Side-chain swaps in a minibinder against a predicted phage-specific transcriptional regulator

The starting design is a 92-residue minibinder whose three helices lie against a largely helical face of a predicted phage-specific transcriptional regulator from Gammaproteobacteria. Every structure and every change in binding described here is computed, not measured.

Target, possibly a single domain of the protein: MNELQFMSLKEVIELVTLKKTAIYDKIKKGEFPPQIRMGGNTIVFIKSELEFYLASKILEKDEKETVQKILEKREETFKPILEMYM

Starting design: SDLDEAAIEIGRARLEELKEMKEEFDESLKKAKNKKEKIQIVRIMASLMMLNYSLGDELIEDIESEEAEEIREEAEKIMKEVMKEAKKVAKS

Modelled complex:
Amino acid sequence: MNELQFMSLKEVIELVTLKKTAIYDKIKKGEFPPQIRMGGNTIVFIKSELEFYLASKILEKDEKETVQKILEKREETFKPILEMYM
Amino acid sequence: SDLDEAAIEIGRARLEELKEMKEEFDESLKKAKNKKEKIQIVRIMASLMMLNYSLGDELIEDIESEEAEEIREEAEKIMKEVMKEAKKVAKS
């Protein structure tokens, strides 16, 4: 499960057809779903977020607004589950 | 509209992915040997399913059609089952 839902930078480059530098530049500008740091210098991207980003572009949505929504949903999804184990 | 139809098609594809994630979630819980492993499965897999669900709902939430409503209802049913299992793990 985790391997199928986490993507490496190489996989992201292939999916969105952008070079590494373009992806990080867009992240800096708030125009691309940001990486998640897994510890030990390992970074990943969430597949569901990248697919939503691409879907949003097909649907002619603003990139910055799309990323803002992604970040909001990240925060909303962890809270209910974390509270169960508190 | 044409954009609404595209959003519904994308929403349907995301629902199918959510169904696959649910099957893997159930299988992983079945294979788990103790509460600690089940908690890890819930924290990781249920969170990813919730994220898929929430983003999918964002795509179609304003579309008023029978197709969009069916997608929302099926996705909600799946997530209700996931959260029910998560609560069982928390209490076990």

Binder helix 1 rests on target Ala55 and Leu59 and makes polar contacts with target Gln5, Lys47 and Ser48. Helix 2 supplies most of the interface: its Leu51 and Leu55 lie among target Ile46, Glu49, Phe52, Ile70 and Lys73, and its Glu58 pairs with target Lys69 and Lys73. Helices 2 and 3 both meet target Tyr85. Each candidate carries swaps in the binder and is compared with the parent sequence, the best design up to that point.

1. With the starting design as the baseline, p.Ile10Leu with p.Asn52Arg raises predicted affinity. Leu10 keeps the isoleucine's contacts with target Ala55 and Leu59 and also reaches Ile58. Where Asn52 only grazed target Ser48, arginine packs against it and forms a salt bridge with target Glu51, although binder Glu17 loses its bonds to target Gln5 and Lys47. The gain cannot be assigned to either swap, and both enter the parent sequence.

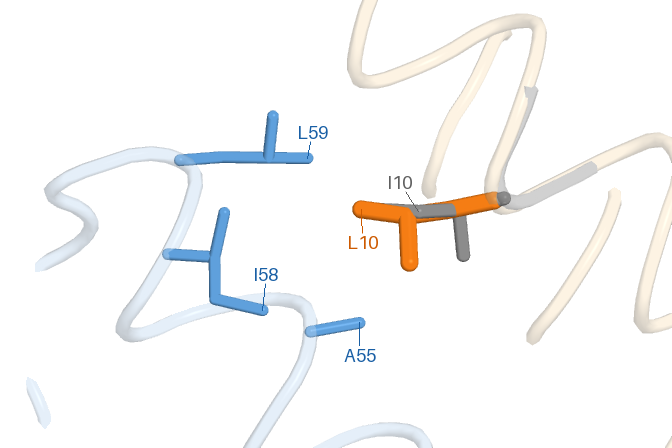
The p.Ile10Leu swap beside target Ala55, Ile58 and Leu59, with the old side chain gray, the new one orange and target residues blue. Dashes in these pictures mark polar contacts in a single prediction; a bond that most other predictions lack is treated as absent in the text.

2. For p.Arg14Phe with p.Ser47Pro, modelled binding improves on the parent sequence. Arg14 hardly met target Glu51, whereas phenylalanine packs on both Glu51 and Phe52. Proline retains the serine's contact with target Phe78 and adds Ile81, which binder Ala46 now touches too. Both swaps plausibly cover more nonpolar surface, and both are carried forward.

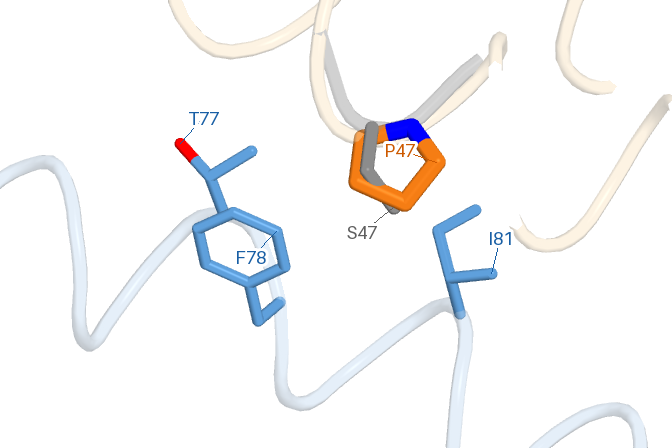
The p.Ser47Pro swap with target Thr77, Phe78 and Ile81.

3. With p.Leu10Tyr and p.Leu51His, predicted binding falls sharply. Tyr10 keeps target Ala55 but loses Ile58 and Leu59, and binder Phe14 comes away from target Glu51 and Phe52. His51 retains the leucine's partners, adds target Arg74 and hydrogen-bonds to Glu49. A bulky tyrosine may dislodge helix 1, or a polar ring may be costly to bury beside target Ile46. Neither swap is kept.

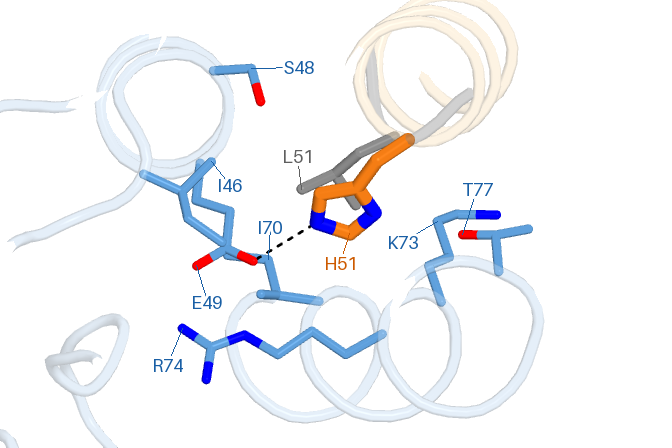
The p.Leu51His swap among target Ile46, Glu49, Lys73 and Arg74.

4. The candidate bearing p.Ser54Leu and p.Ala90Leu is predicted to perform like the parent sequence. Leu54 adds target Glu76 to the serine's contact with Lys73, and Leu90 adds target Met84 to the alanine's contact with Tyr85. Binder Val42, Ala46 and Ala86 lose packing in that region, which may offset the additions. The parent sequence stands.

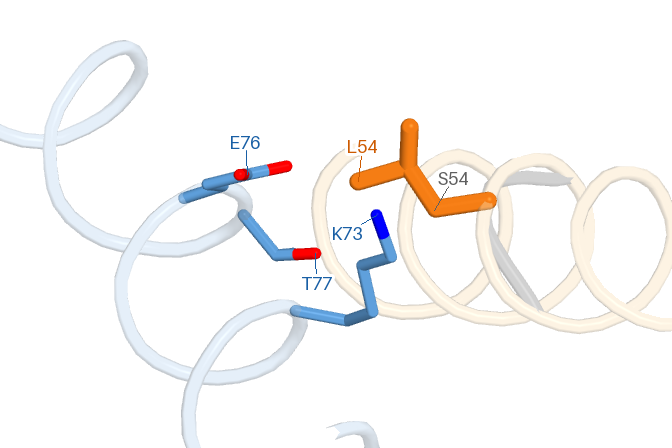
The p.Ser54Leu swap with target Lys73, Glu76 and Thr77.

5. Against the same baseline, p.Phe14Ile with p.Ala90Leu greatly lowers expected affinity. Neither new side chain holds a steady contact, so position 14 loses target Glu51 and Phe52, and position 90 loses Tyr85. Binder Leu3, Ile39 and Val42 also disengage. Since Leu90 was tolerated in candidate 4, the missing aromatic ring is the likelier cause. Both swaps are dropped.

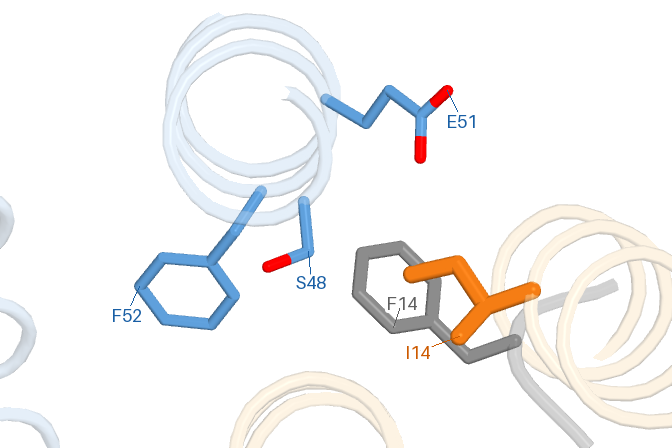
The p.Phe14Ile swap near target Ser48, Glu51 and Phe52.

6. For p.Ile39Met with p.Arg43Met, computed binding is essentially unchanged. Both original residues packed on target Tyr85; Met39 leaves it, while Met43 stays and also reaches Ile81. Binder Ala46 and Met83 lose target Ile81, so packing appears merely redistributed, and the candidate is not adopted.

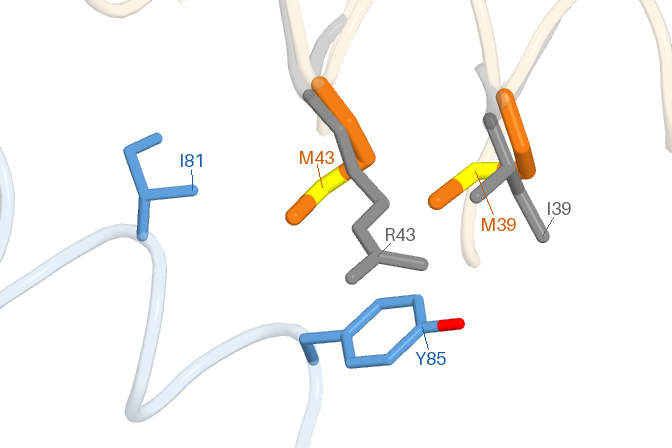
The p.Arg43Met and p.Ile39Met swaps with target Ile81 and Tyr85.

7. With p.Leu10Ile and p.Val42Ala, predicted binding stays level. Ile10 touches target Ala55 but gives up Ile58 and Leu59, while Ala42 reaches target Tyr85 as valine did. Leucine's wider reach therefore seems dispensable, and losing it is unlikely to explain candidate 3 alone. The parent sequence is retained.

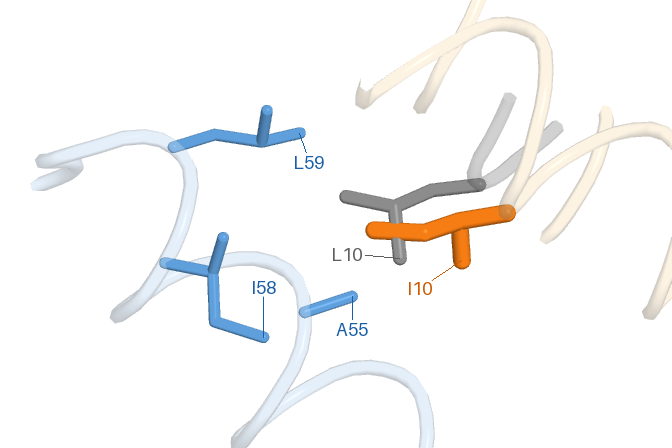
The p.Leu10Ile swap beside target Ala55, Ile58 and Leu59.

8. The candidate carrying p.Glu24Pro and p.Arg52Tyr matches the parent sequence in the model. Proline gives up the glutamate's contact with target Met1. Tyr52 still packs on target Ser48 and exchanges the salt bridge to Glu51 for packing and a hydrogen bond, suggesting that a positive charge is optional here. Neither swap goes forward.

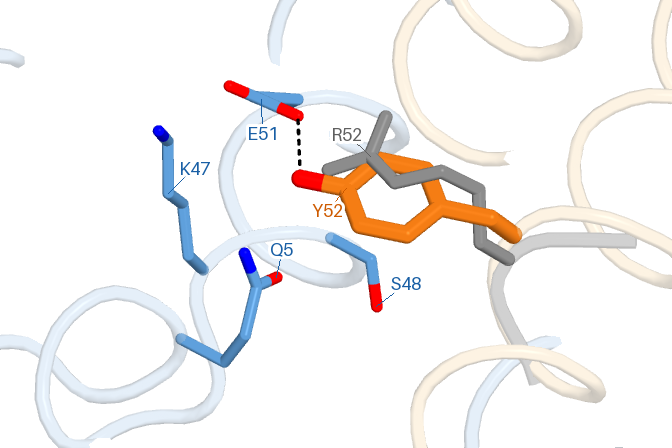
The p.Arg52Tyr swap with target Gln5, Lys47, Ser48 and Glu51.

9. Relative to the parent sequence, p.Leu3Ile with p.Phe14Leu lowers predicted affinity by a wide margin. Ile3 only brushes target Leu59, on which leucine packed. Leu14 loses target Phe52 and scarcely reaches Glu51. Position 3 may contribute, but together with candidate 5 this suggests that a branched aliphatic chain cannot replace the broad face of Phe14. The candidate is set aside.

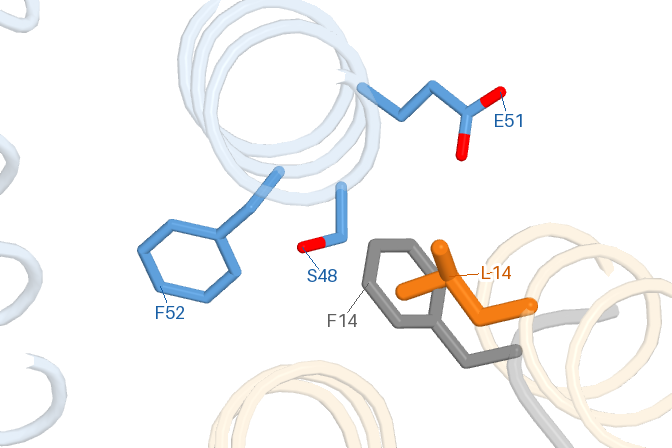
The p.Phe14Leu swap near target Ser48, Glu51 and Phe52.

10. For p.Arg52Asn with p.Leu59Ile, modelled binding holds steady. Asn52 loses the salt bridge to target Glu51 but hydrogen-bonds to Ser48, and binder Glu17 regains target Lys47, perhaps in compensation. Binder Ile59 stays on target Phe52 and trades Ala55 for the target's own Leu59. The parent sequence remains. Each swap of candidate 1 has now been reversed in some pairing without evident cost, leaving the source of that gain uncertain.

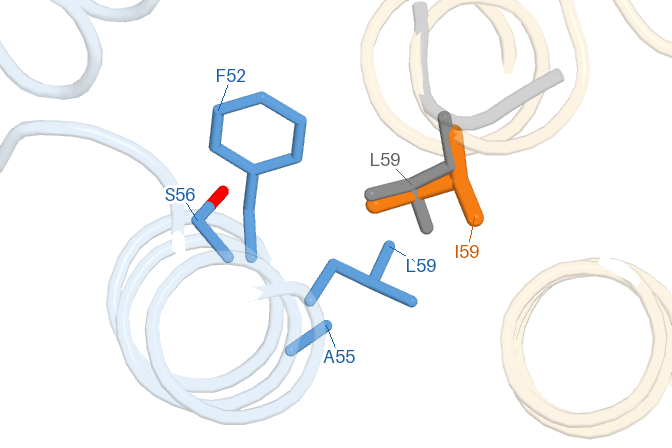
The p.Leu59Ile swap with target Phe52, Ala55, Ser56 and Leu59.

11. With p.Arg52Ile and p.Leu55Ile, expected binding drops steeply. Ile52 forfeits the salt bridge and only skims target Gln5 and Ser48. Ile55 keeps target Ser48, Phe52 and Lys73 but no longer reaches Glu49 or Ile70. Given the earlier tolerance at position 52, the likelier explanation is that isoleucine, branching close to the backbone, fills the leucine's pocket poorly. Both swaps are discarded.

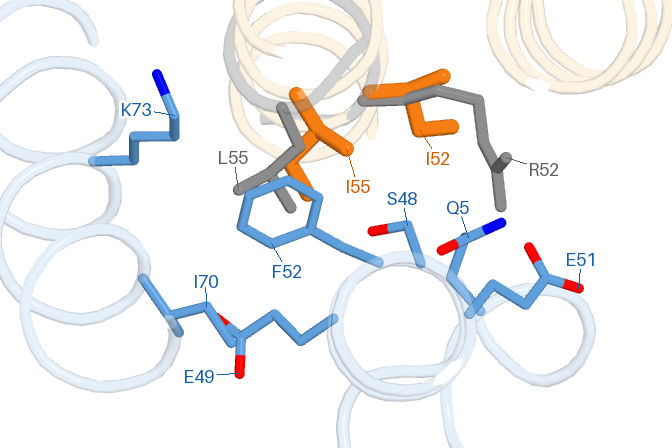
The p.Leu55Ile and p.Arg52Ile swaps among target Ser48, Glu49, Glu51, Phe52, Ile70 and Lys73.

12. The candidate bearing p.Ile39Phe and p.Leu48Met is computed to bind about as well as the parent sequence. Phe39 packs on target Tyr85 as isoleucine did, and Met48 keeps target Gln5 and Phe6 while adding Ile46. These nonpolar exchanges seem to preserve the fit without improving it, and neither is adopted.

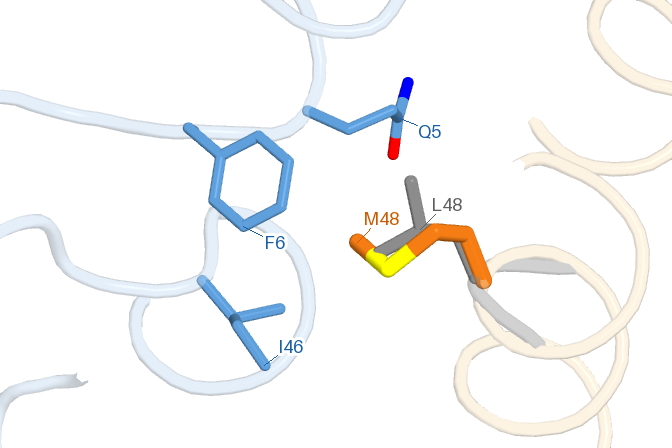
The p.Leu48Met swap with target Gln5, Phe6 and Ile46.

13. Compared with the parent sequence, p.Leu48Glu with p.Leu51Ile lowers predicted affinity. Glu48 stays on target Gln5 and hydrogen-bonds to Ser48 but loses Phe6. Ile51 keeps target Ile46 and gains Thr77 at the expense of Glu49 and Lys73. Either a charge on a nonpolar patch or the altered branching could be responsible, and both leucines remain.

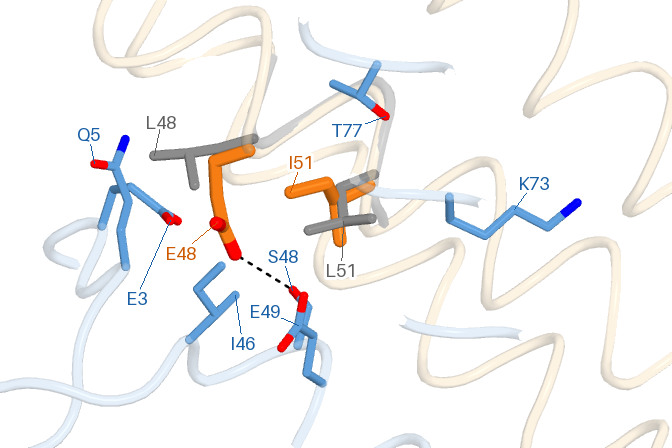
The p.Leu51Ile and p.Leu48Glu swaps among target Gln5, Ile46, Ser48, Glu49, Lys73 and Thr77.

14. For p.Arg52Asn with p.Leu55Phe, binding is predicted to stay much the same. Asn52 loses target Glu51 and makes only glancing contact with Ser48, while binder Glu17 again pairs with target Lys47. Phe55 preserves all the leucine's partners, including target Ile70, so the pocket apparently accepts a larger nonpolar group. The parent sequence is unchanged.

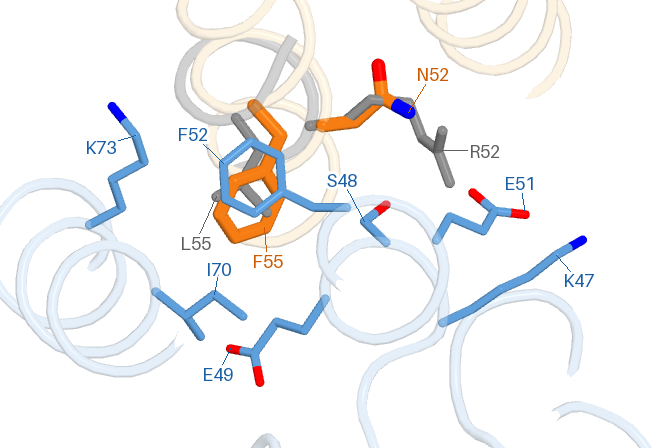
The p.Leu55Phe and p.Arg52Asn swaps among target Ser48, Glu49, Glu51, Phe52, Ile70 and Lys73.

15. With p.Pro47Ile and p.Met50Ala, modelled binding neither rises nor falls appreciably. Ile47 keeps target Phe78 and Ile81 and adds Leu82, while Ala50 still touches target Thr77, as methionine did. Position 47 thus seems to need no special property of proline, another nonpolar side chain serving equally. The swaps are not retained.

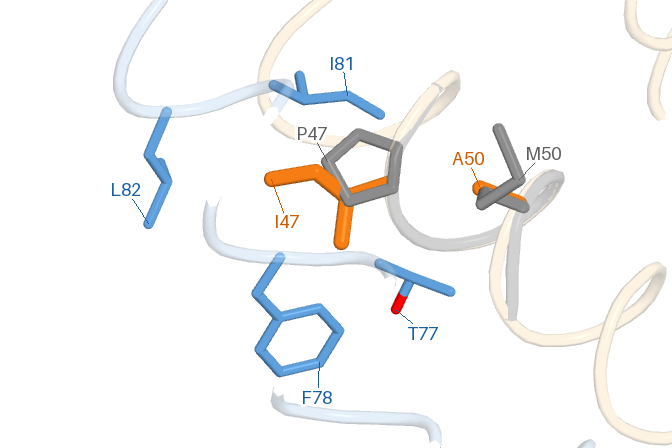
The p.Pro47Ile and p.Met50Ala swaps with target Thr77, Phe78, Ile81 and Leu82.

16. The candidate carrying p.Ala7Glu and p.Ala86Gly underperforms the parent sequence in the prediction. Glu7 stays on target Leu59 and gains a salt bridge to Lys61. Gly86 loses the alanine's packing on target Met84 and its backbone hydrogen bond to Tyr85, and binder Leu3, Ile39 and Ala46 lose contacts too. Glycine may loosen helix 3, though the glutamate cannot be excluded. Both alanines stay.

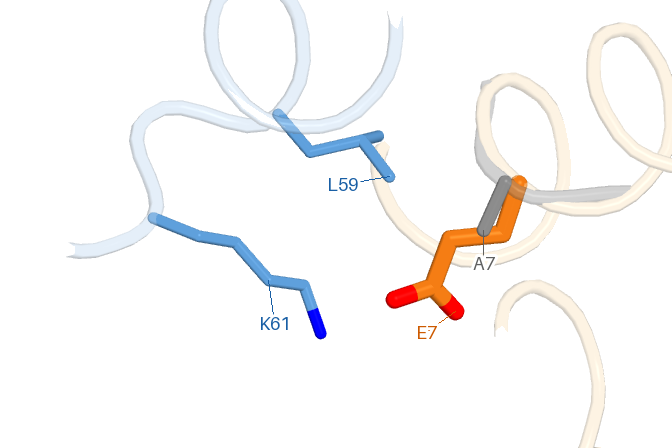
The p.Ala7Glu swap with target Leu59 and Lys61.

17. With the parent sequence as the baseline, p.Arg52His with p.Leu55Glu markedly lowers computed affinity. His52 keeps target Ser48 but not the salt bridge to Glu51. Glu55 hydrogen-bonds to target Ser48 and still touches Phe52, but loses Ile70 and Lys73 and sits close to the like-charged Glu49. Repulsion and lost nonpolar packing probably outweigh the new bond, and the candidate is dropped.

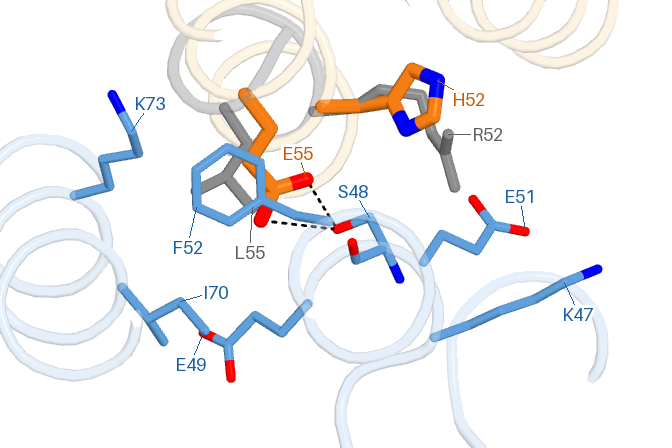
The p.Leu55Glu and p.Arg52His swaps among target Ser48, Glu49, Glu51, Phe52, Ile70 and Lys73.

18. For p.Ile44Val with p.Leu55Ile, predicted binding deteriorates severely. The shorter Val44 all but leaves target Asn2. Ile55 retains target Ser48, Glu49 and Phe52 but loses Ile70 and Lys73. Arg52 is intact here, so the resemblance to candidate 11 points to the shared isoleucine, although it is never tested alone. Neither swap is kept.

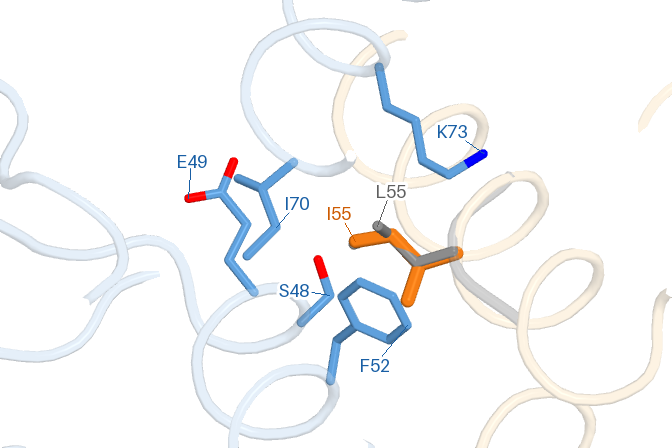
The p.Leu55Ile swap with target Ser48, Glu49, Phe52, Ile70 and Lys73.

The best design overall is candidate 2, which carries p.Ile10Leu, p.Arg14Phe, p.Ser47Pro and p.Asn52Arg. It is predicted to bind far better than the starting design, and its interface is modelled with confidence.

Final design: SDLDEAAIELGRAFLEELKEMKEEFDESLKKAKNKKEKIQIVRIMAPLMMLRYSLGDELIEDIESEEAEEIREEAEKIMKEVMKEAKKVAKS

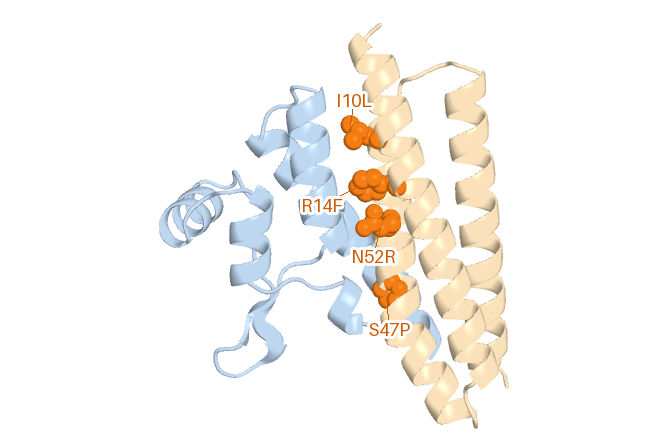
The final complex, with the target pale blue, the binder pale orange and the side chains that differ from the start as orange spheres.

For this target, the predictions favor well-shaped nonpolar side chains at a few central binder positions, though every preference is inferred from paired swaps. Position 14 is best served by phenylalanine against target Glu51 and Phe52. Position 55 suits leucine or phenylalanine; each variant that fails to reach target Ile70 accompanies a large predicted loss. Leucine is favored at 51 beside target Ile46, leucine or methionine at 48 on target Phe6, proline or isoleucine at 47 on target Phe78 and Ile81, and leucine or isoleucine at 10 on target Ala55. Position 52 accepts arginine, tyrosine or asparagine, and positions 39, 42, 43, 50, 54 and 90 allow some latitude. The salt bridges of binder Glu58 remain in the final design but are untested.

The predictions argue most strongly against isoleucine or leucine at 14 and isoleucine or glutamate at 55. With less certainty, they disfavor tyrosine at 10, glutamate at 48, histidine or isoleucine at 51 and glycine at 86. In these models, a new hydrogen bond or salt bridge does not rescue a candidate that gives up its central packing.